The surface this minibinder covers is mostly β-sheet: an exposed edge strand and, beside it, a face where leucines lie among charged and polar side chains. It belongs to an invasion associated locus B family protein from Hyphomicrobiales.

Target sequence: MVRPVQLPKGASAISETYGDWIVKCLLDGGAKLCTLGQTQLSKETNQQIFAIELIPRDGKAEGNILMPFGLTLDTGAVVKLDGRDLEQTRFSTCTAQGCLLPVSFPTAVTDTISKAKTLTIAAQNINGGQAVVFNVPLNGFGAALERTIQLGT

Starting binder, 68 residues: PRIRYVHDDDDDDELEEFRFFFLQRFIAALYSPAFAGRGGGAVFRLALRFFSGHPELARRLREAYDAQ

Predicted starting complex, target first:
Amino acid sequence: MVRPVQLPKGASAISETYGDWIVKCLLDGGAKLCTLGQTQLSKETNQQIFAIELIPRDGKAEGNILMPFGLTLDTGAVVKLDGRDLEQTRFSTCTAQGCLLPVSFPTAVTDTISKAKTLTIAAQNINGGQAVVFNVPLNGFGAALERTIQLGT
Amino acid sequence: PRIRYVHDDDDDDELEEFRFFFLQRFIAALYSPAFAGRGGGAVFRLALRFFSGHPELARRLREAYDAQ
């Protein structure tokens, strides 16, 4: 049985903002993809200095965190939720936009994130190994995740 | 929630912005260990189909894949 691939209102793309999180979908080439994520910009340069993007699949939310250049790559990063270590991850590579940390959050973890107050990503600066910490606001995470799954089905 | 719908009879620049957004996410995904361990070639072929109507974007995706 062939199921039509479509977005609401016959749209080719959709953007839905849930608090701090944005759901984006694109329908193109007969295929549909939806993500949830957020981007943080430098107030000084208006350039992206951090992003997290997740694709829900097979009971997980998987994707990448984009961190700025100038970090010690060998030591990776620590992901913390409400002060508790959730995951340590290693940088996979750097692109022209920054350095990538792959993440994979099973449903139990995304349920906890949906109820949490504080998510942080911490790495080390190359200048003396000083900690660099990004706070990821979580208002709307649960709603955005649920909607991303719904739109992607 | 604040919702925005984009149609292909609307501003083509806005759709192109969405295409670039997703291109960057596909390229980032090529470096994910999950895709490398789960038949990255299949994910790459799906991404190429996604951009089949956009040769410049497909070229950028292929260049990123070949650089691995």

All structures here are computed, and every effect on binding is estimated from those models rather than measured.

The binder's short strand pairs with the target's edge through backbone hydrogen bonds from Arg2, Arg4 and Val6. Its first helix lies across the sheet, and its second reaches the turn around target Asp28. Residues below are the binder's unless marked as the target's, and each variant is compared with its parent, the best design up to that point.

Swapping Leu46 to Phe in the second helix is predicted to boost binding. The leucine has no consistent partner, whereas the phenylalanine rests against target Ala31, so the larger ring probably spans a gap at the turn. Phe46 is carried forward.

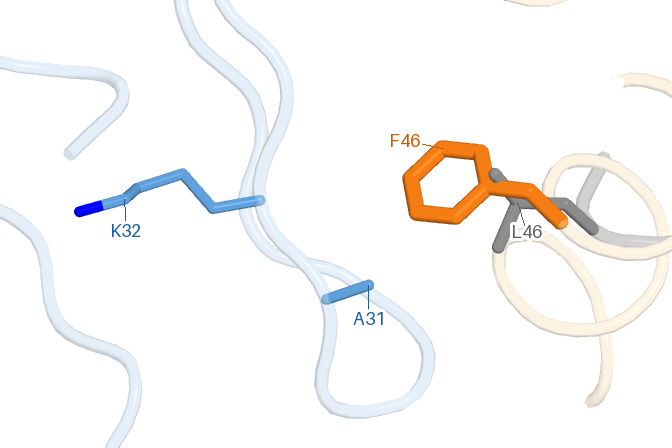
Leu46 to Phe beside target Ala31 and Lys32, with the old side chain gray, the new one orange and target residues blue. Each close-up shows one of several predicted models, with close polar atoms joined by dashes; the text counts only contacts that most of the models share.

Phe21 to Glu in the first helix, with Ala42 to Glu in the second, sharply diminishes predicted binding. Phe21 lies against target Lys24 and Glu53, and the glutamate holds neither. Glu42 does form a salt bridge with target Arg57, but the binder shifts, taking Tyr31 off target Thr93 and Pro33 off target Pro102. The new ion pair apparently cannot make up for these losses, and the parent stays.

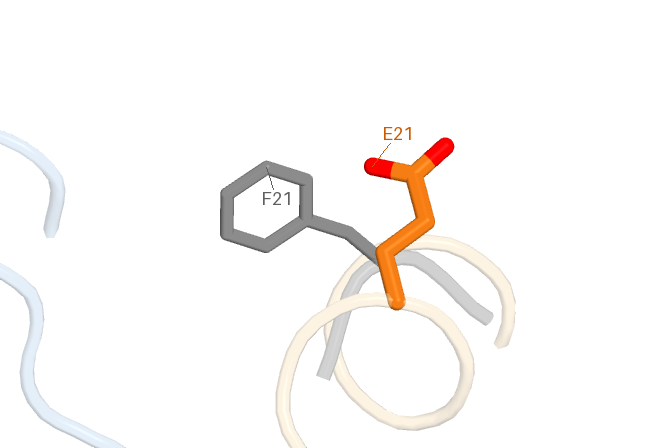
Phe21 to Glu, with the old binder superimposed on the new pose.

With Ile3 to Pro in the strand and Arg25 to His in the first helix, predicted binding is about unchanged. Proline gives up the packing against target Ile14 and Glu16, and neighboring Arg2 loses its backbone hydrogen bond to target Thr17. His25 trades a salt bridge with target Glu53 for contact with target Ile55. The contacts don't show why this costs so little. Neither swap is kept.

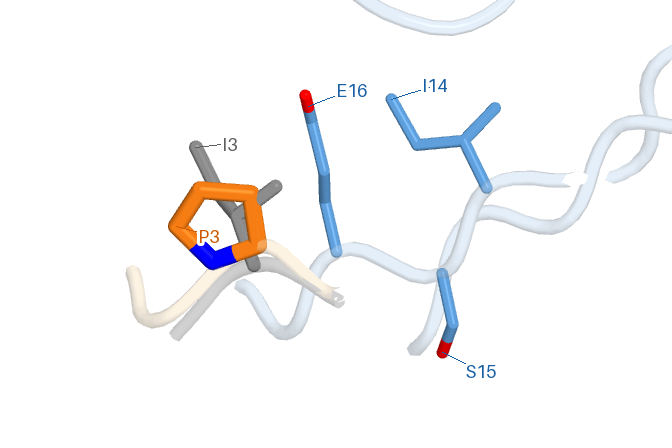
Ile3 to Pro beside target Ile14, Ser15 and Glu16.

Phe22 to Tyr and Phe50 to Tyr, one in each helix, are together predicted to diminish binding greatly. The model cannot place this variant reliably, so its contacts are unknown. In the parent both rings touch target Leu26 and Leu33, and burying a hydroxyl there without a hydrogen-bond partner could be costly. That remains a guess, and both phenylalanines stay.

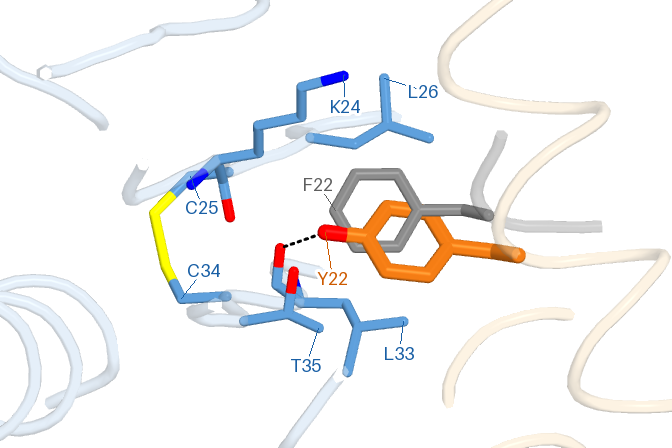
Phe22 to Tyr with target Lys24, Cys25, Leu26, Leu33 and Thr35.

Four loop swaps, Asp8 to Ala, Asp10 to Glu, Ala34 to Val and Arg38 to Glu, jointly boost predicted binding. Val34 reaches target Glu62, Pro102 and Ser104, where alanine has no lasting contact, and adjacent Phe35 settles against target Glu62 and Gly63. Ala8 gives up a hydrogen bond to target Ser12, and neither new glutamate engages the target. The bulkier valine is a plausible contributor, but it is not tested alone. All four pass into the parent.

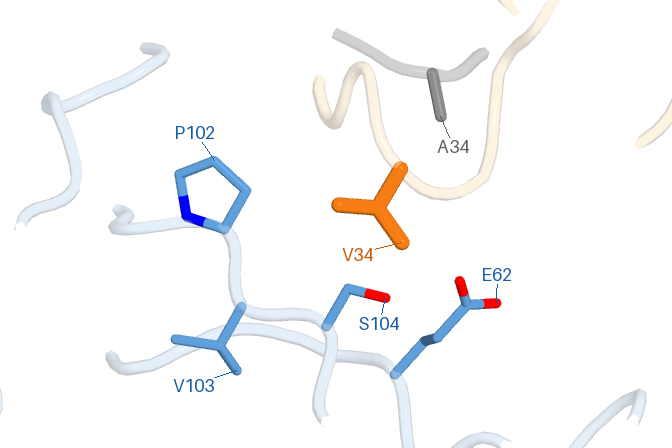
Ala34 to Val near target Glu62, Pro102 and Ser104.

On its own, Phe21 to Glu is predicted to diminish binding severely. The packing against target Lys24 and Glu53 disappears again, Arg25 ends up near the like charge of target Lys24, and other contacts along the helix rearrange. A ring can lie along the hydrocarbon stems of charged side chains, whereas glutamate offers less surface and may be repelled by target Glu53. This swap alone could account for the earlier paired result, and it is dropped.

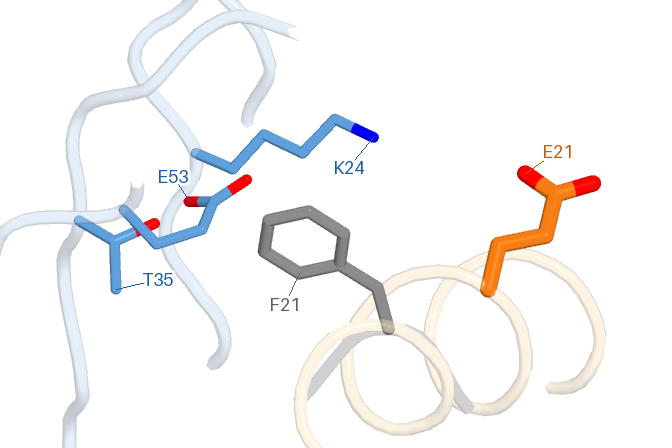
Phe21 to Glu with target Lys24, Thr35 and Glu53.

Tyr31 to Leu in the first helix and Phe50 to Leu in the second leave predicted binding much as it is. Leu31 only grazes target Thr93. Leu50 keeps target Leu26, Asp28 and Ala31 but lets go of target Lys32 and Leu33. Meanwhile Phe46 picks up target Leu33 and Arg49 meets target Ala31, so neighbors may be covering for the smaller side chain. The parent is retained.

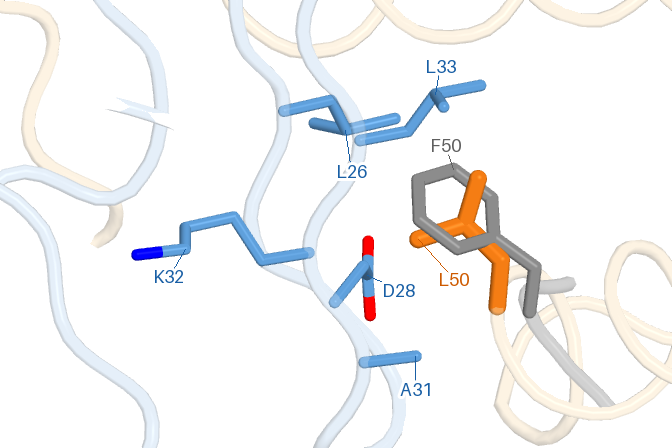
Phe50 to Leu among target Leu26, Asp28, Ala31, Lys32 and Leu33.

Changing only Phe22 to Leu strongly diminishes predicted binding. From the middle of the first helix, the ring spans target Lys24, Cys25, Leu26, Leu33 and Thr35, while leucine reaches just target Leu26. Phe50 also loses target Leu33. Being hydrophobic seems insufficient here, probably because it takes a broad, flat side chain to cover both strands. Phe22 stays.

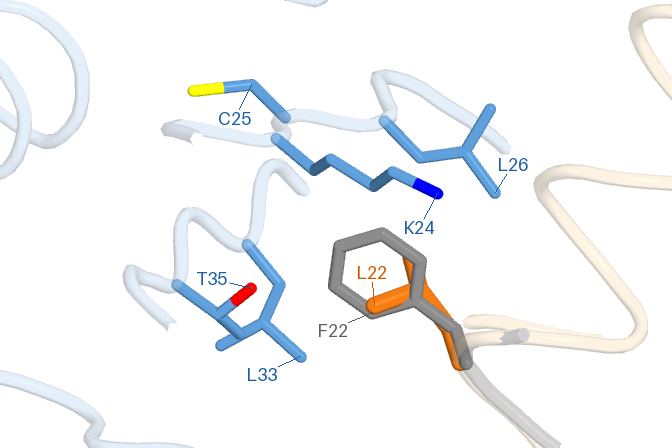
Phe22 to Leu over target Lys24, Cys25, Leu26, Leu33 and Thr35.

His7 to Asp, just past the binder's strand, is predicted to diminish binding. Histidine leans on target Ala11, and aspartate finds no stable partner. The lost packing is a likely cause, though adding a negative charge to an already acidic loop may matter too. The swap is discarded.

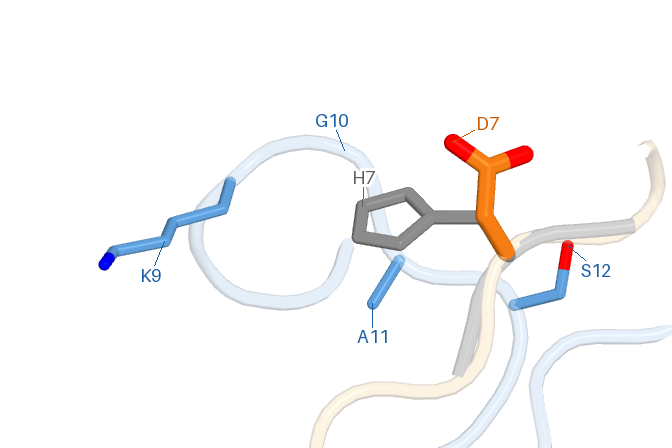
His7 to Asp near target Lys9, Gly10, Ala11 and Ser12.

A variant combining Tyr5 to Val, Phe18 to Gln, Arg25 to Tyr and Val34 to Ile is expected to diminish binding by a wide margin. In the strand, Tyr5 covers target Pro8, Lys9, Ala11 and Ile14, of which valine keeps only the alanine. In the first helix, Phe18 covers target Ala13, Ile14, Ser15 and Lys24, and glutamine likewise keeps only the alanine. Tyr25 exchanges the salt bridge for packing against target Leu33 and Ile55, and Ile34 adds target Val103. Losing the two original rings plausibly outweighs these gains, though the effects cannot be separated. Nothing is carried forward.

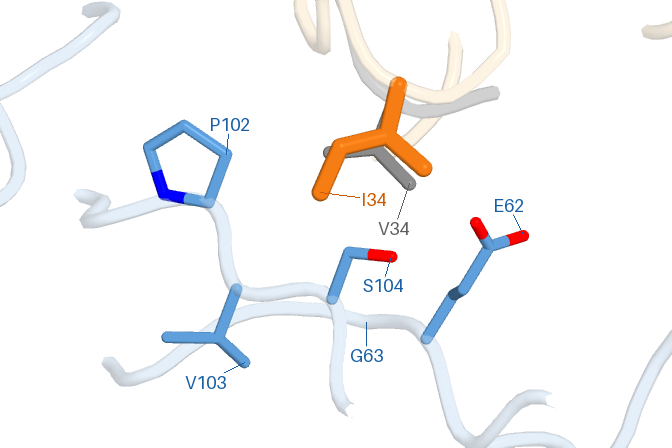
Val34 to Ile with target Glu62, Pro102, Val103 and Ser104.

Val6 to Leu in the strand, together with Phe18 to Leu, Phe21 to Ser and Ala28 to Ser in the first helix, greatly diminishes modelled binding. Leu6 preserves the hydrogen bonds to target Ser12 and Ala13, as one would expect of backbone pairing. Leu18 leaves the ring's partners for target Leu26, Ser21 holds nothing steadily, and Ser28 only brushes target Asn64 and Leu100. The missing phenylalanines are the likeliest explanation, and the parent stands.

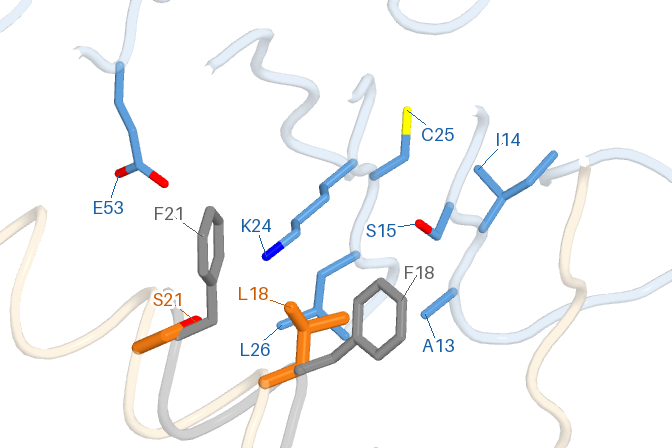
Phe18 to Leu and Phe21 to Ser with target Ala13, Ile14, Ser15, Lys24, Leu26 and Glu53.

Swapping Leu48 to Glu in the second helix and Gly53 to Asp in the following loop is predicted to diminish binding steeply. Neither original residue has a regular target contact. Asp53, however, puts a negative charge near target Asp28, and Phe50 comes away from target Ala31, Lys32 and Leu33. Repulsion could explain this, as could disturbing the binder's own fold by removing a leucine or a flexible glycine. Both swaps are dropped.

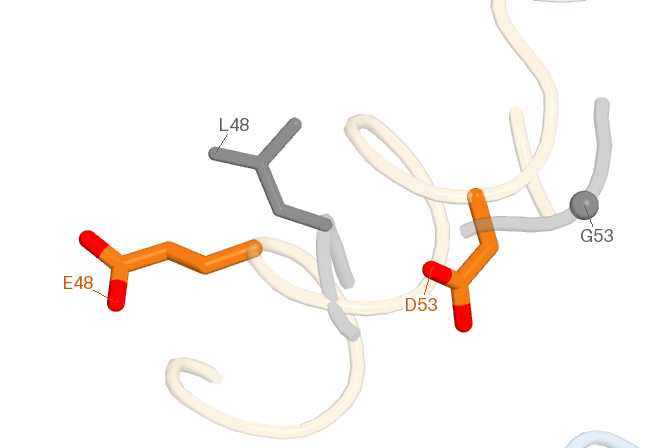
Gly53 to Asp and Leu48 to Glu, with the old binder overlaid on the new pose.

Phe21 to Gln with Arg49 to His leaves predicted binding greatly diminished. His49, in the second helix, gains hydrogen bonding to target Asp28. Gln21 loses target Lys24 and Glu53, though, and both Phe18 and Phe22 shed some of their original packing. Since glutamate, serine and glutamine all lose the same partners, the common problem at position 21 looks like the absent ring more than charge. The parent is unchanged.

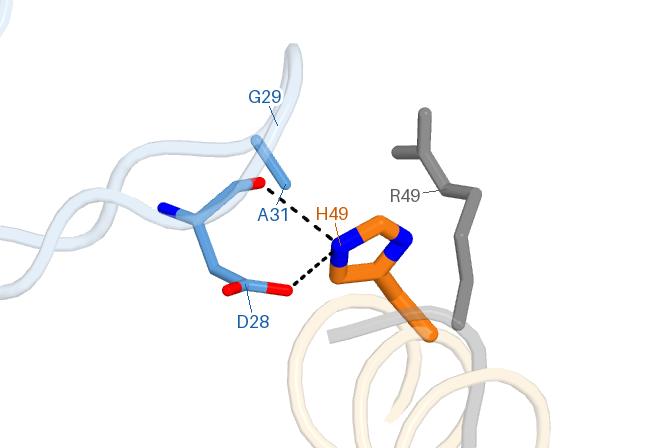
Arg49 to His beside target Asp28, Gly29 and Ala31.

Gly41 to Arg in the second helix makes no appreciable difference to predicted binding. Neither residue engages the target, which fits that result, although Val34 and Phe35 lose some packing around target Glu62 at no evident cost. The swap is not adopted.

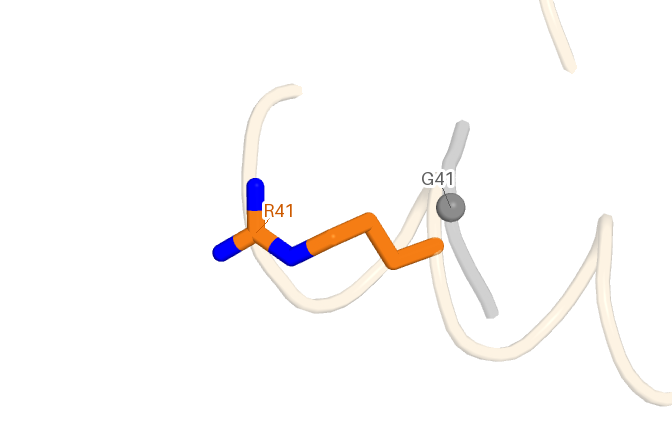
Gly41 to Arg on the binder.

Taken together, Arg2 to Pro, Phe18 to His, Arg25 to Lys and Tyr31 to Arg are predicted to diminish binding. Pro2 maintains the strand's hydrogen bond to target Thr17. Along the first helix, His18 retains only target Ala13, Lys25 touches target Glu53 without a salt bridge, and Arg31 merely skims target Ser92 and Thr93. Weaker packing at position 18 recurs with each replacement tried, but any of these changes may contribute. None is kept.

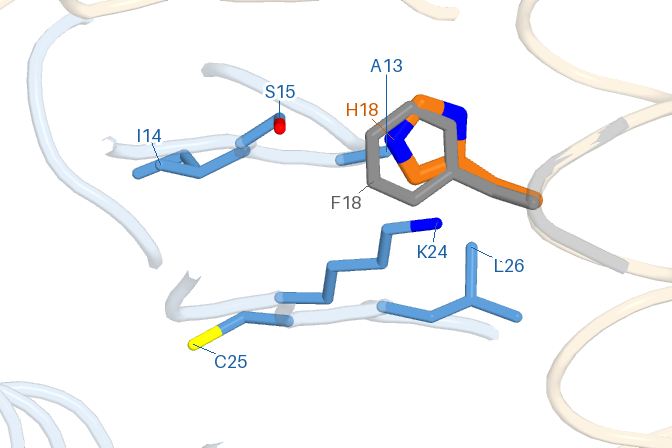
Phe18 to His with target Ala13, Ile14, Ser15 and Lys24.

Phe26 to Leu in the first helix and Ser32 to Asn in the loop after it are predicted to boost binding. The new leucine still meets target Leu33, so that contact needs no ring. Where serine hardly reaches the target, Asn32 hydrogen-bonds to target Asn64 and the backbone of target Gly63, and rests against target Pro102. The backbone of Ala28 also gains a hydrogen bond to target Asn64, while Val34 loses target Pro102. The longer amide probably suits this polar patch, although the two swaps are only seen together. Both are kept.

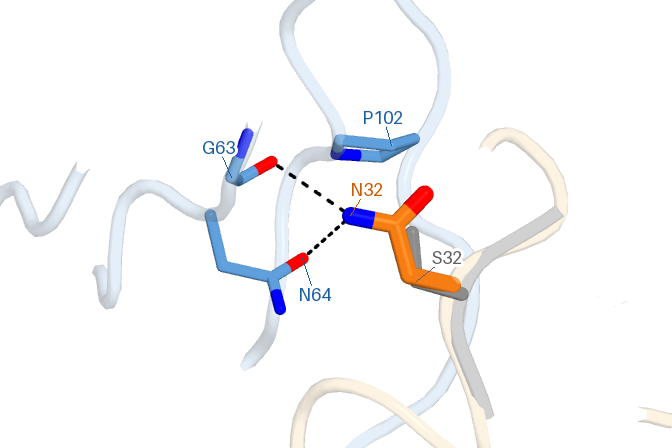
Ser32 to Asn beside target Gly63, Asn64 and Pro102.

That variant is the best overall, with a confidently modelled interface and predicted binding far above the start. It carries Asp8 to Ala, Asp10 to Glu, Phe26 to Leu, Ser32 to Asn, Ala34 to Val, Arg38 to Glu and Leu46 to Phe.

Final binder: PRIRYVHADEDDDELEEFRFFFLQRLIAALYNPVFAGEGGGAVFRFALRFFSGHPELARRLREAYDAQ

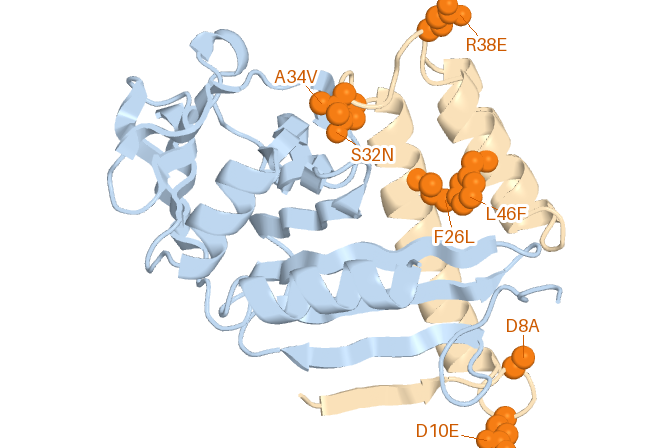
The whole final complex, with the target pale blue, the binder pale orange and side chains that differ from the start as orange spheres.

For this target, the predictions favor a strand paired along the exposed edge, with Tyr5 and His7 packed near target Ala11, and a helix that lays phenylalanines 18, 21 and 22 across the sheet. Single swaps support His7, Phe21 and Phe22, while the case for Tyr5 and Phe18 rests on combined variants. At the turn around target Ala31, they favor a large hydrophobic residue at 46 beside a nonpolar one at 50. Near target Asn64 and Pro102, they favor designs with a hydrogen-bonding amide at 32 and a small branched side chain at 34.

Positions 3, 25, 31 and 41 appear more forgiving. The changes to avoid, by these predictions, are smaller or more polar replacements for the central rings, aspartate at 7, and probably added negative charge near target Asp28. In these variants, a new salt bridge or hydrogen bond elsewhere never makes up for losing the ring at 21.